Designing a minibinder against dynein light chain roadblock

This site on dynein light chain roadblock, from Eumetazoa, is a largely hydrophobic sheet bordered by a helix and by charged and polar side chains. A helical binder has to cover the greasy surface without stranding those polar groups away from water or a partner.

Target sequence: MAEVEDTLKRIQAQHGVIGTIVVNGEGIPIRTTLDNSTSVQYAGLLHQLTMKARSAVRDIDPQNELTFLRIRSKKHEIMVAPDKEYLLIAIQNPSE

Starting minibinder, 87 residues: MLEKLKHTLRMLRRRLREVEAELAAEEDAEEIEELKLSVRITRFAIRIQKRSIRFYERRAPKLGPAGRRSLDLFVEVIGIAALALTA

The two are predicted to dock like this:
Amino acid sequence: MAEVEDTLKRIQAQHGVIGTIVVNGEGIPIRTTLDNSTSVQYAGLLHQLTMKARSAVRDIDPQNELTFLRIRSKKHEIMVAPDKEYLLIAIQNPSE
Amino acid sequence: MLEKLKHTLRMLRRRLREVEAELAAEEDAEEIEELKLSVRITRFAIRIQKRSIRFYERRAPKLGPAGRRSLDLFVEVIGIAALALTA
Repeated sequence: MAEVEDTLKRIQAQHGVIGTIVVNGEGIPIRTTLDNSTSVQYAGLLHQLTMKARSAVRDIDPQNELTFLRIRSKKHEIMVAPDKEYLLIAIQNPSE
Repeated sequence: MLEKLKHTLRMLRRRLREVEAELAAEEDAEEIEELKLSVRITRFAIRIQKRSIRFYERRAPKLGPAGRRSLDLFVEVIGIAALALTA
């Protein structure tokens, strides 16, 4: 178990992945690789943003649906993949 | 890339079978609830990986080299994240 976890950490580092979070429909992180404080902050903010993005996509074309949301900032790229009631959030350092 | 994404999907499906077997054998109520959550999360991860594969199949032929490299990194990171959540 520890060896598998260590291997996954090395693979994440090789691709610049610094955190992953699963968020439920209420905006609560239910599985995370980050500390609780960081996880709660990201989950709440990105849950709200993603709900708005889903609404915008549906309002523009009711036959369409948000599949991925990518947010690039100076330091990070945040990738959000919603499916049903869950969100997958991945935080990446693209210059890593 | 497509073969790497399919390999990740196979790993996730194997993980699902492992978690389902553990759930079937577990008798402690708290562990049962945790394993049920793990099943839901692993099934979610599988759905995301399947969507990434479809997205890649549709988009990759339409992109030049720089766009292809960006797409490759994106879908690979999503796959890595999916695996990390099921560990």

Every structure and every verdict on binding here comes from prediction, not measurement. The binder meets the target with its second and third helices, and each step mutates the best design so far.

The L73N variant, modelled with the target, is seemingly a stronger binder than the start. On helix 3, Leu73 only grazes target His15 and Gln92, whereas Asn73 hydrogen-bonds to Gln92. Binder Ser70 also gains a hydrogen bond to target Arg70. An amide probably suits this polar edge better than a hydrocarbon. The mutation is kept.

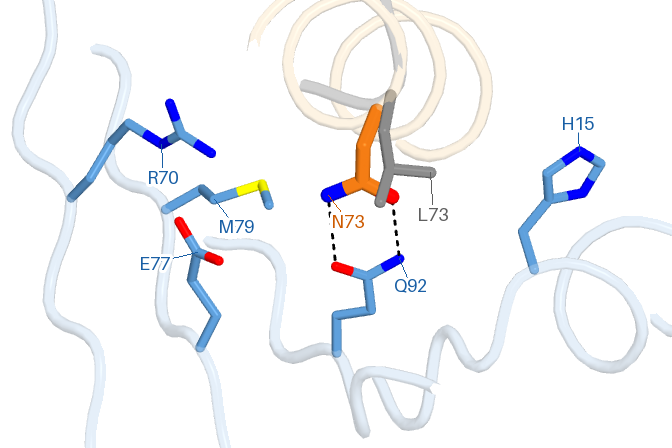
L73N near target His15, Arg70 and Gln92, with the old side chain gray, the new one orange and target residues blue. The close-ups each come from a single predicted structure, whose polar contacts are dashed; the text counts only contacts that most of the models share.

It seems from the model that R47Y+V77F binds far less strongly than the best design so far. Tyr47 cannot keep the arginine's salt bridge to target Asp83. Phe77 reaches further across the sheet, but the newly gained hydrogen bonds disappear. Lost charge, crowding or both could be responsible, and the pair is dropped.

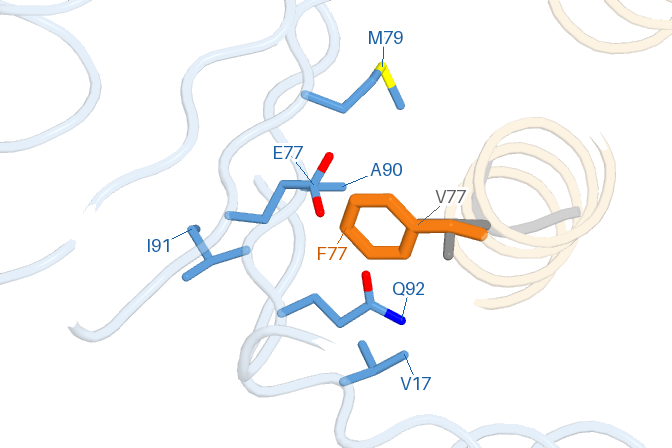
V77F among target Val17, Met79, Ala90 and Gln92.

With E34D+L37K, the complex is predicted to form about as readily as before. On helix 2, the shorter Asp34 loses the salt bridge to target Arg31. Lys37 hydrogen-bonds to the backbone of target Ile30 but brings positive charge near Arg31. These effects may cancel, and neither mutation stays.

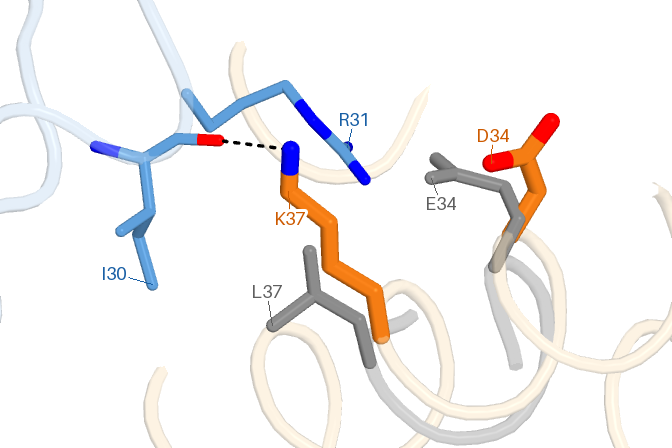
E34D+L37K beside target Ile30 and Arg31.

According to the model, F44R+S70N likely diminishes binding greatly. Phe44, midway along helix 2, lies against target Val22, Asp83, Tyr86, Leu87 and Leu88. Arginine forms a salt bridge with Asp83 but abandons the valine and leucines, probably a poor trade. Asn70 also loses the hydrogen bond to target Arg70, so the blame cannot be divided. Both are discarded.

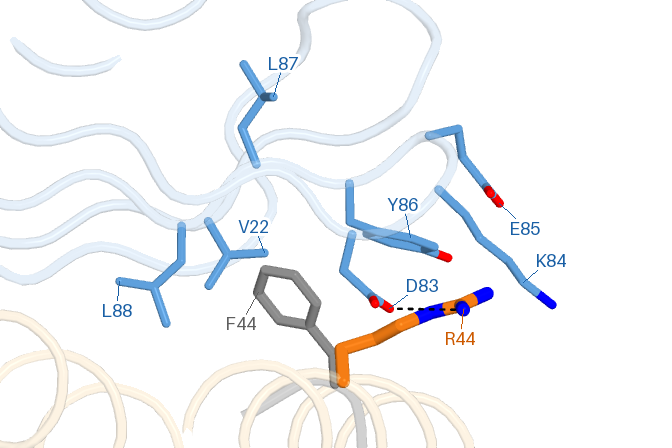
F44R near target Val22, Asp83, Tyr86 and Leu88.

Set against the best design so far, F44H+R47W is predicted to underperform badly and is dropped. The model finds no reliable placement for this binder, leaving no new contacts to read. Replacing both the hydrophobic phenyl ring and the arginine that pairs with target Asp83 is a plausible cause.

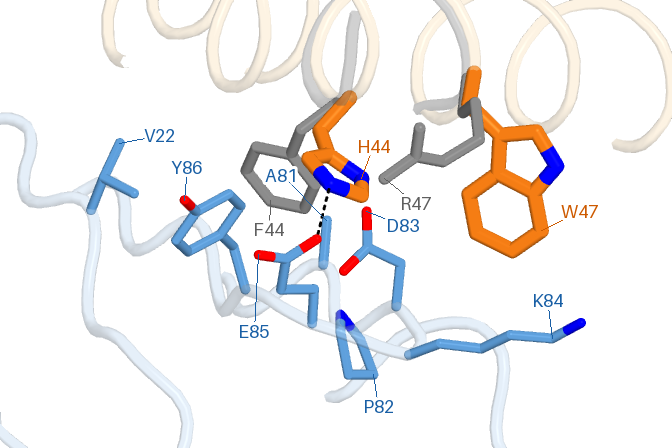
F44H+R47W with target Val22, Asp83, Lys84 and Tyr86.

If E18Q+F74M is tested, it is expected to come out ahead. Position 18, on helix 1, makes no lasting target contact either way. Met74 touches target Phe68, Arg70 and Met79, as Phe74 did, while binder Ile78 gains contact with Phe68 and binder Arg51 loses it. Flexible methionine may settle better here, but neither mutation is tried alone. Both carry forward.

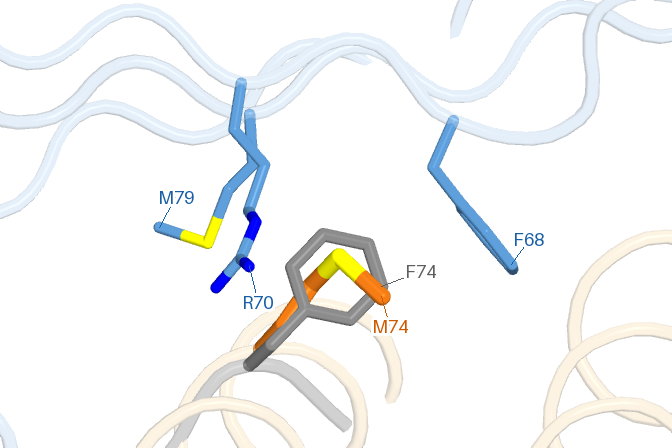
F74M against target Phe68, Arg70 and Met79.

Modelled in the complex, L37M+L83I is seemingly no different as a binder. Met37 skims target Ile30 and Arg31 as leucine did, and Ile83 draws back from target Leu8. These peripheral contacts appear to matter little, and the pair is not retained.

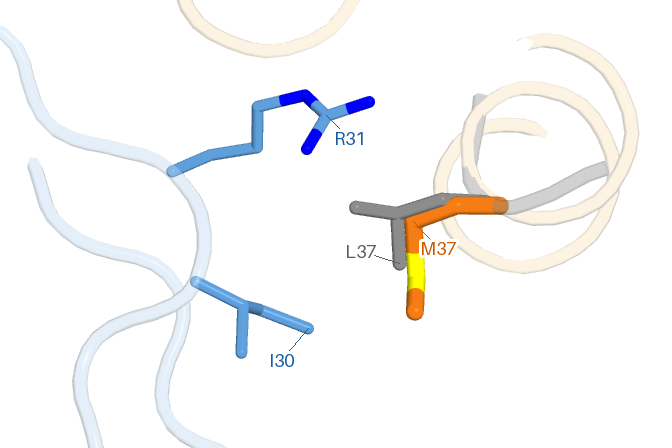
L37M beside target Ile30 and Arg31.

The F55V+L85V variant seems, in the prediction, to bind more strongly than the best design so far. Val55 still rests on target Phe68. Val85 keeps target Thr20, Val22 and Leu88 but gives up Ile21, Thr32 and Arg31, including a backbone hydrogen bond to that arginine. The contacts do not explain the gain, though smaller side chains might let the helices seat more comfortably. Both mutations are kept.

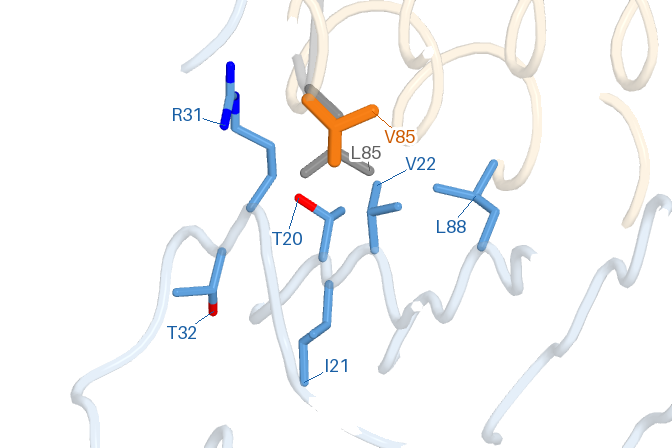
L85V near target Thr20, Val22, Arg31 and Leu88.

With A81I, the modelled complex forms far less readily. Binder Ala81 faces target Thr20 and Leu88. Isoleucine adds target Val17 and Ala90, but binder Asn73, Val77 and Val85 each lose a contact. The larger residue probably wedges helix 3 away from the sheet, a reminder to look beyond the mutated position. Alanine stays.

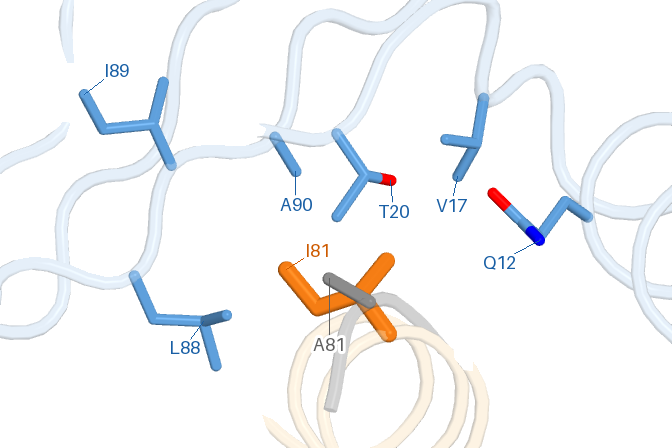
A81I among target Val17, Thr20, Leu88 and Ala90.

From what the model says, I41D+R51E likely weakens binding severely. No trustworthy bound arrangement emerges. Ile41 normally covers target Ile30 and Arg31, while Arg51 hydrogen-bonds to the backbone of target Thr67 and Pro82. Aspartate is costly to bury and glutamate cannot donate hydrogen bonds, so either could be at fault. Neither is kept.

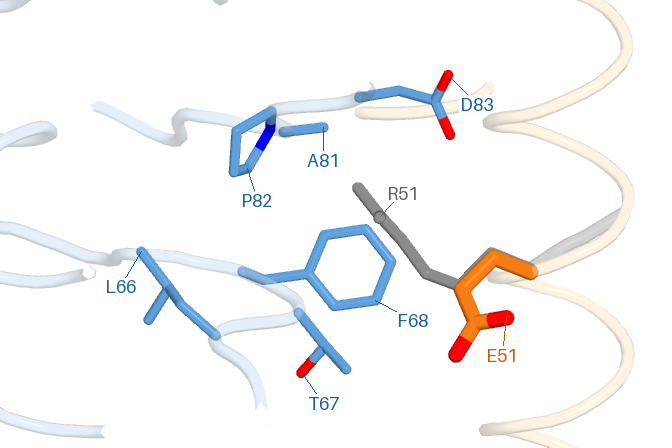
R51E, laid onto the earlier design's pose, near target Thr67, Phe68, Pro82 and Asp83.

Compared with the best design so far, F44M is predicted to be roughly its match. Met44 retains target Val22, Asp83 and Tyr86, and binder Ile48 picks up the contact with target Leu88. This suggests that hydrophobic bulk matters more here than aromaticity. Phe44 remains.

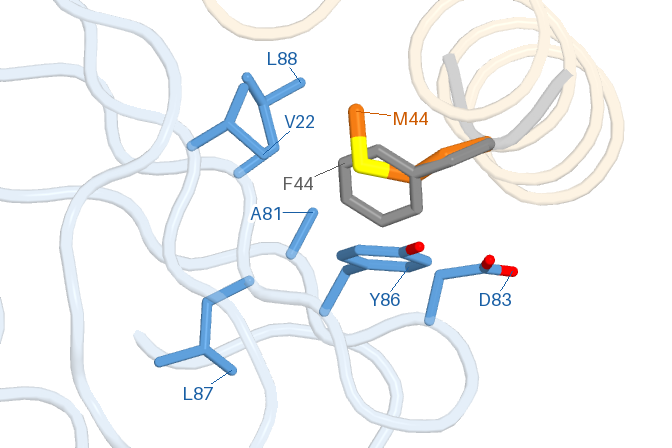
F44M near target Val22, Asp83, Tyr86 and Leu88.

If tested, R40E+E76A is expected to finish about level. Glu40 hydrogen-bonds to target Tyr86 as arginine did, which is possible because a tyrosine hydroxyl can both donate and accept. Ala76 loses the glutamate's hydrogen bond to target His15, with no evident net cost. The pair is set aside.

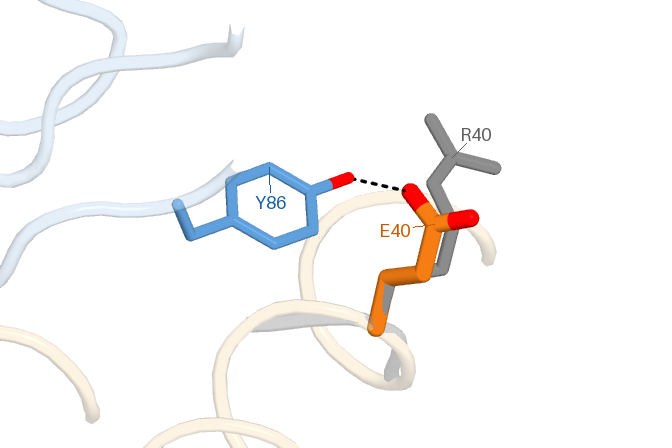
R40E beside target Tyr86.

The T86V variant, as modelled, is seemingly no stronger or weaker. At this end of helix 3, neither threonine nor the similarly shaped valine holds a steady contact with the target. Thr86 stays.

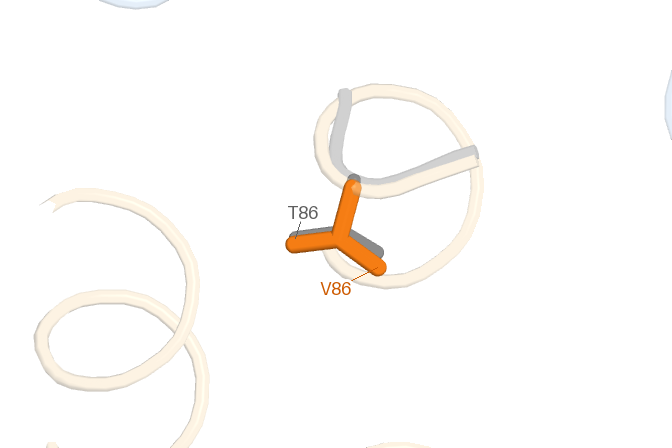
T86V, with no target residue close enough to draw.

It seems from the model that S38T binds about as strongly as the best design so far. Threonine preserves the hydroxyl and the hydrogen bond to target Arg31, and its extra methyl apparently fits. Ser38 is retained.

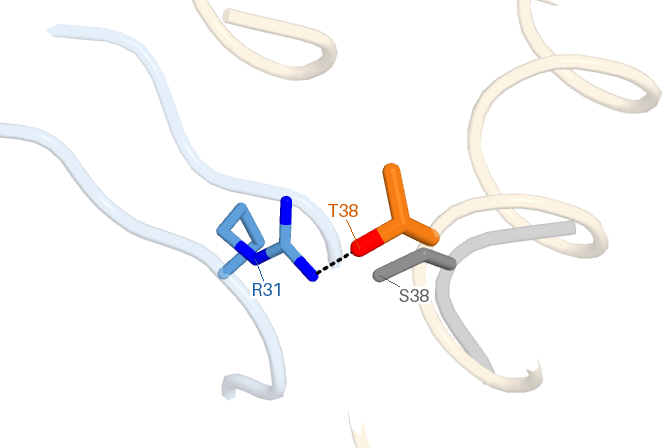
S38T beside target Arg31.

Upon I41Y, the complex is predicted to form much less readily. Tyrosine still touches target Ile30 and Arg31, but binder Glu34 and Ser38 lose their polar links to that arginine, which now bonds to the backbone at the end of helix 3. The ring probably crowds this corner and displaces Arg31. Ile41 stays.

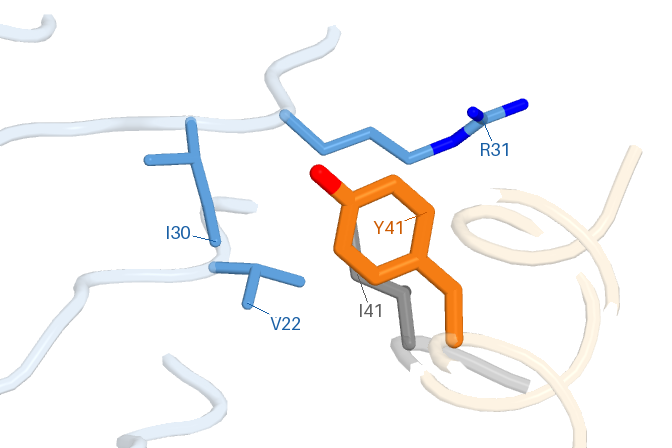
I41Y near target Val22, Ile30 and Arg31.

By the model's account, S38Y+N73L likely diminishes binding. Tyr38 loses the hydrogen bond to target Arg31, and the salt bridge from binder Glu34 goes too. Leu73 trades the bond to target Gln92 for contact with Met79. The first step suggests that restoring leucine explains some of the loss, while the tyrosine's share is unknown. Both are dropped.

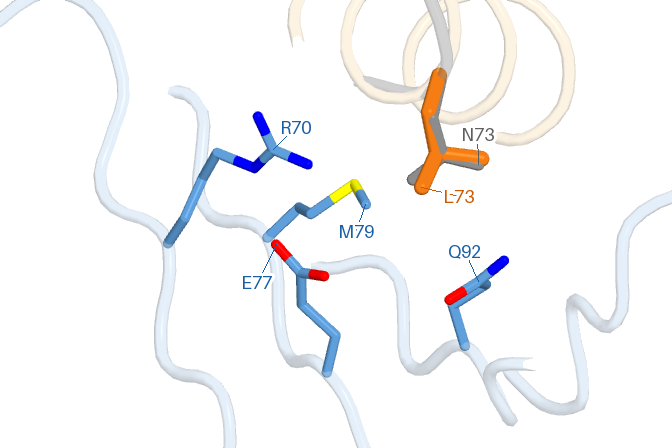
N73L near target Arg70, Met79 and Gln92.

In predicted standing, L37E+S52A roughly matches the best design so far. Glu37 takes over the salt bridge to target Arg31 from binder Glu34, apparently an even exchange. Position 52 only brushes target Phe68 as either serine or alanine. Neither mutation carries forward.

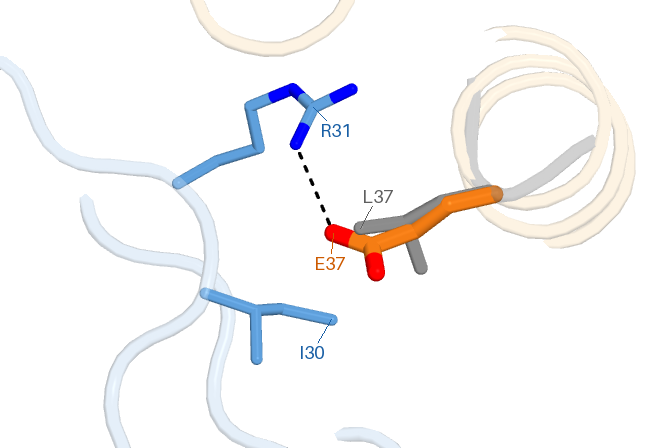
L37E beside target Ile30 and Arg31.

Should E34R+R40K be tested, it is expected to come out about level. Arg34 forfeits the salt bridge to target Arg31, and Lys40 loses the hydrogen bond to target Tyr86. Such links at the rim may be worth little because water competes for them. The pair is not adopted.

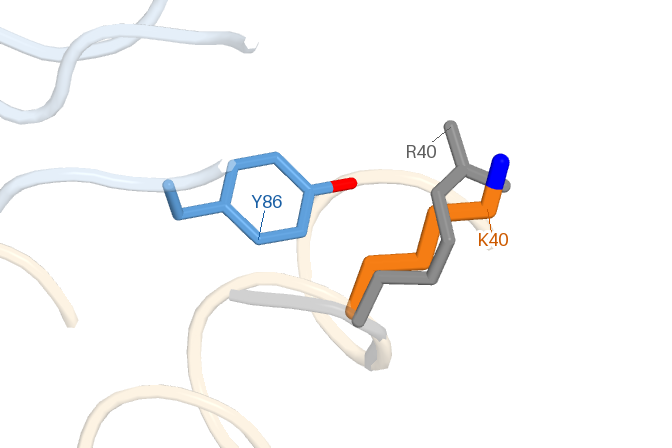
R40K beside target Tyr86.

The best design overall carries E18Q+F55V+L73N+F74M+L85V. It is predicted to bind far better than the start, with a confidently modelled interface.

Final sequence: MLEKLKHTLRMLRRRLRQVEAELAAEEDAEEIEELKLSVRITRFAIRIQKRSIRVYERRAPKLGPAGRRSLDNMVEVIGIAALAVTA

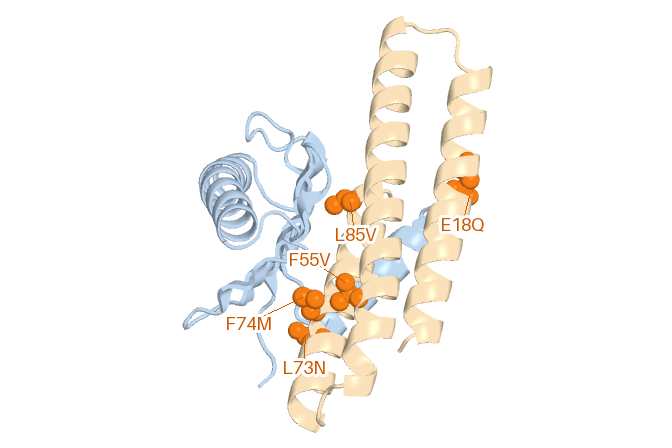
The final complex, with the target pale blue, the binder pale orange and side chains that differ from the start as orange spheres.

The predictions favor a hydrophobic face whose side chains are sized to the sheet. On helix 2, that means isoleucine at 41, over target Ile30 and Arg31, and phenylalanine or methionine at 44, against target Val22 and Tyr86. On helix 3, it means a small alanine at 81, with Asn73 supplying a hydrogen bond to target Gln92 at the edge. Met74 is favored in combination with Gln18, and valines at 55 and 85 are favored as a pair.

Binder Arg47, which pairs with target Asp83, and Arg51, which bonds to the target backbone, look worth preserving, as does the compact Val77, although each is changed only alongside another mutation. Binder positions 34, 37, 40, 52, 76, 83 and 86 tolerate the replacements tried, and 38 accepts either serine or threonine. The predictions argue most clearly against extra bulk at 41 and 81 and, more tentatively, against charged or polar residues at 41 and 44.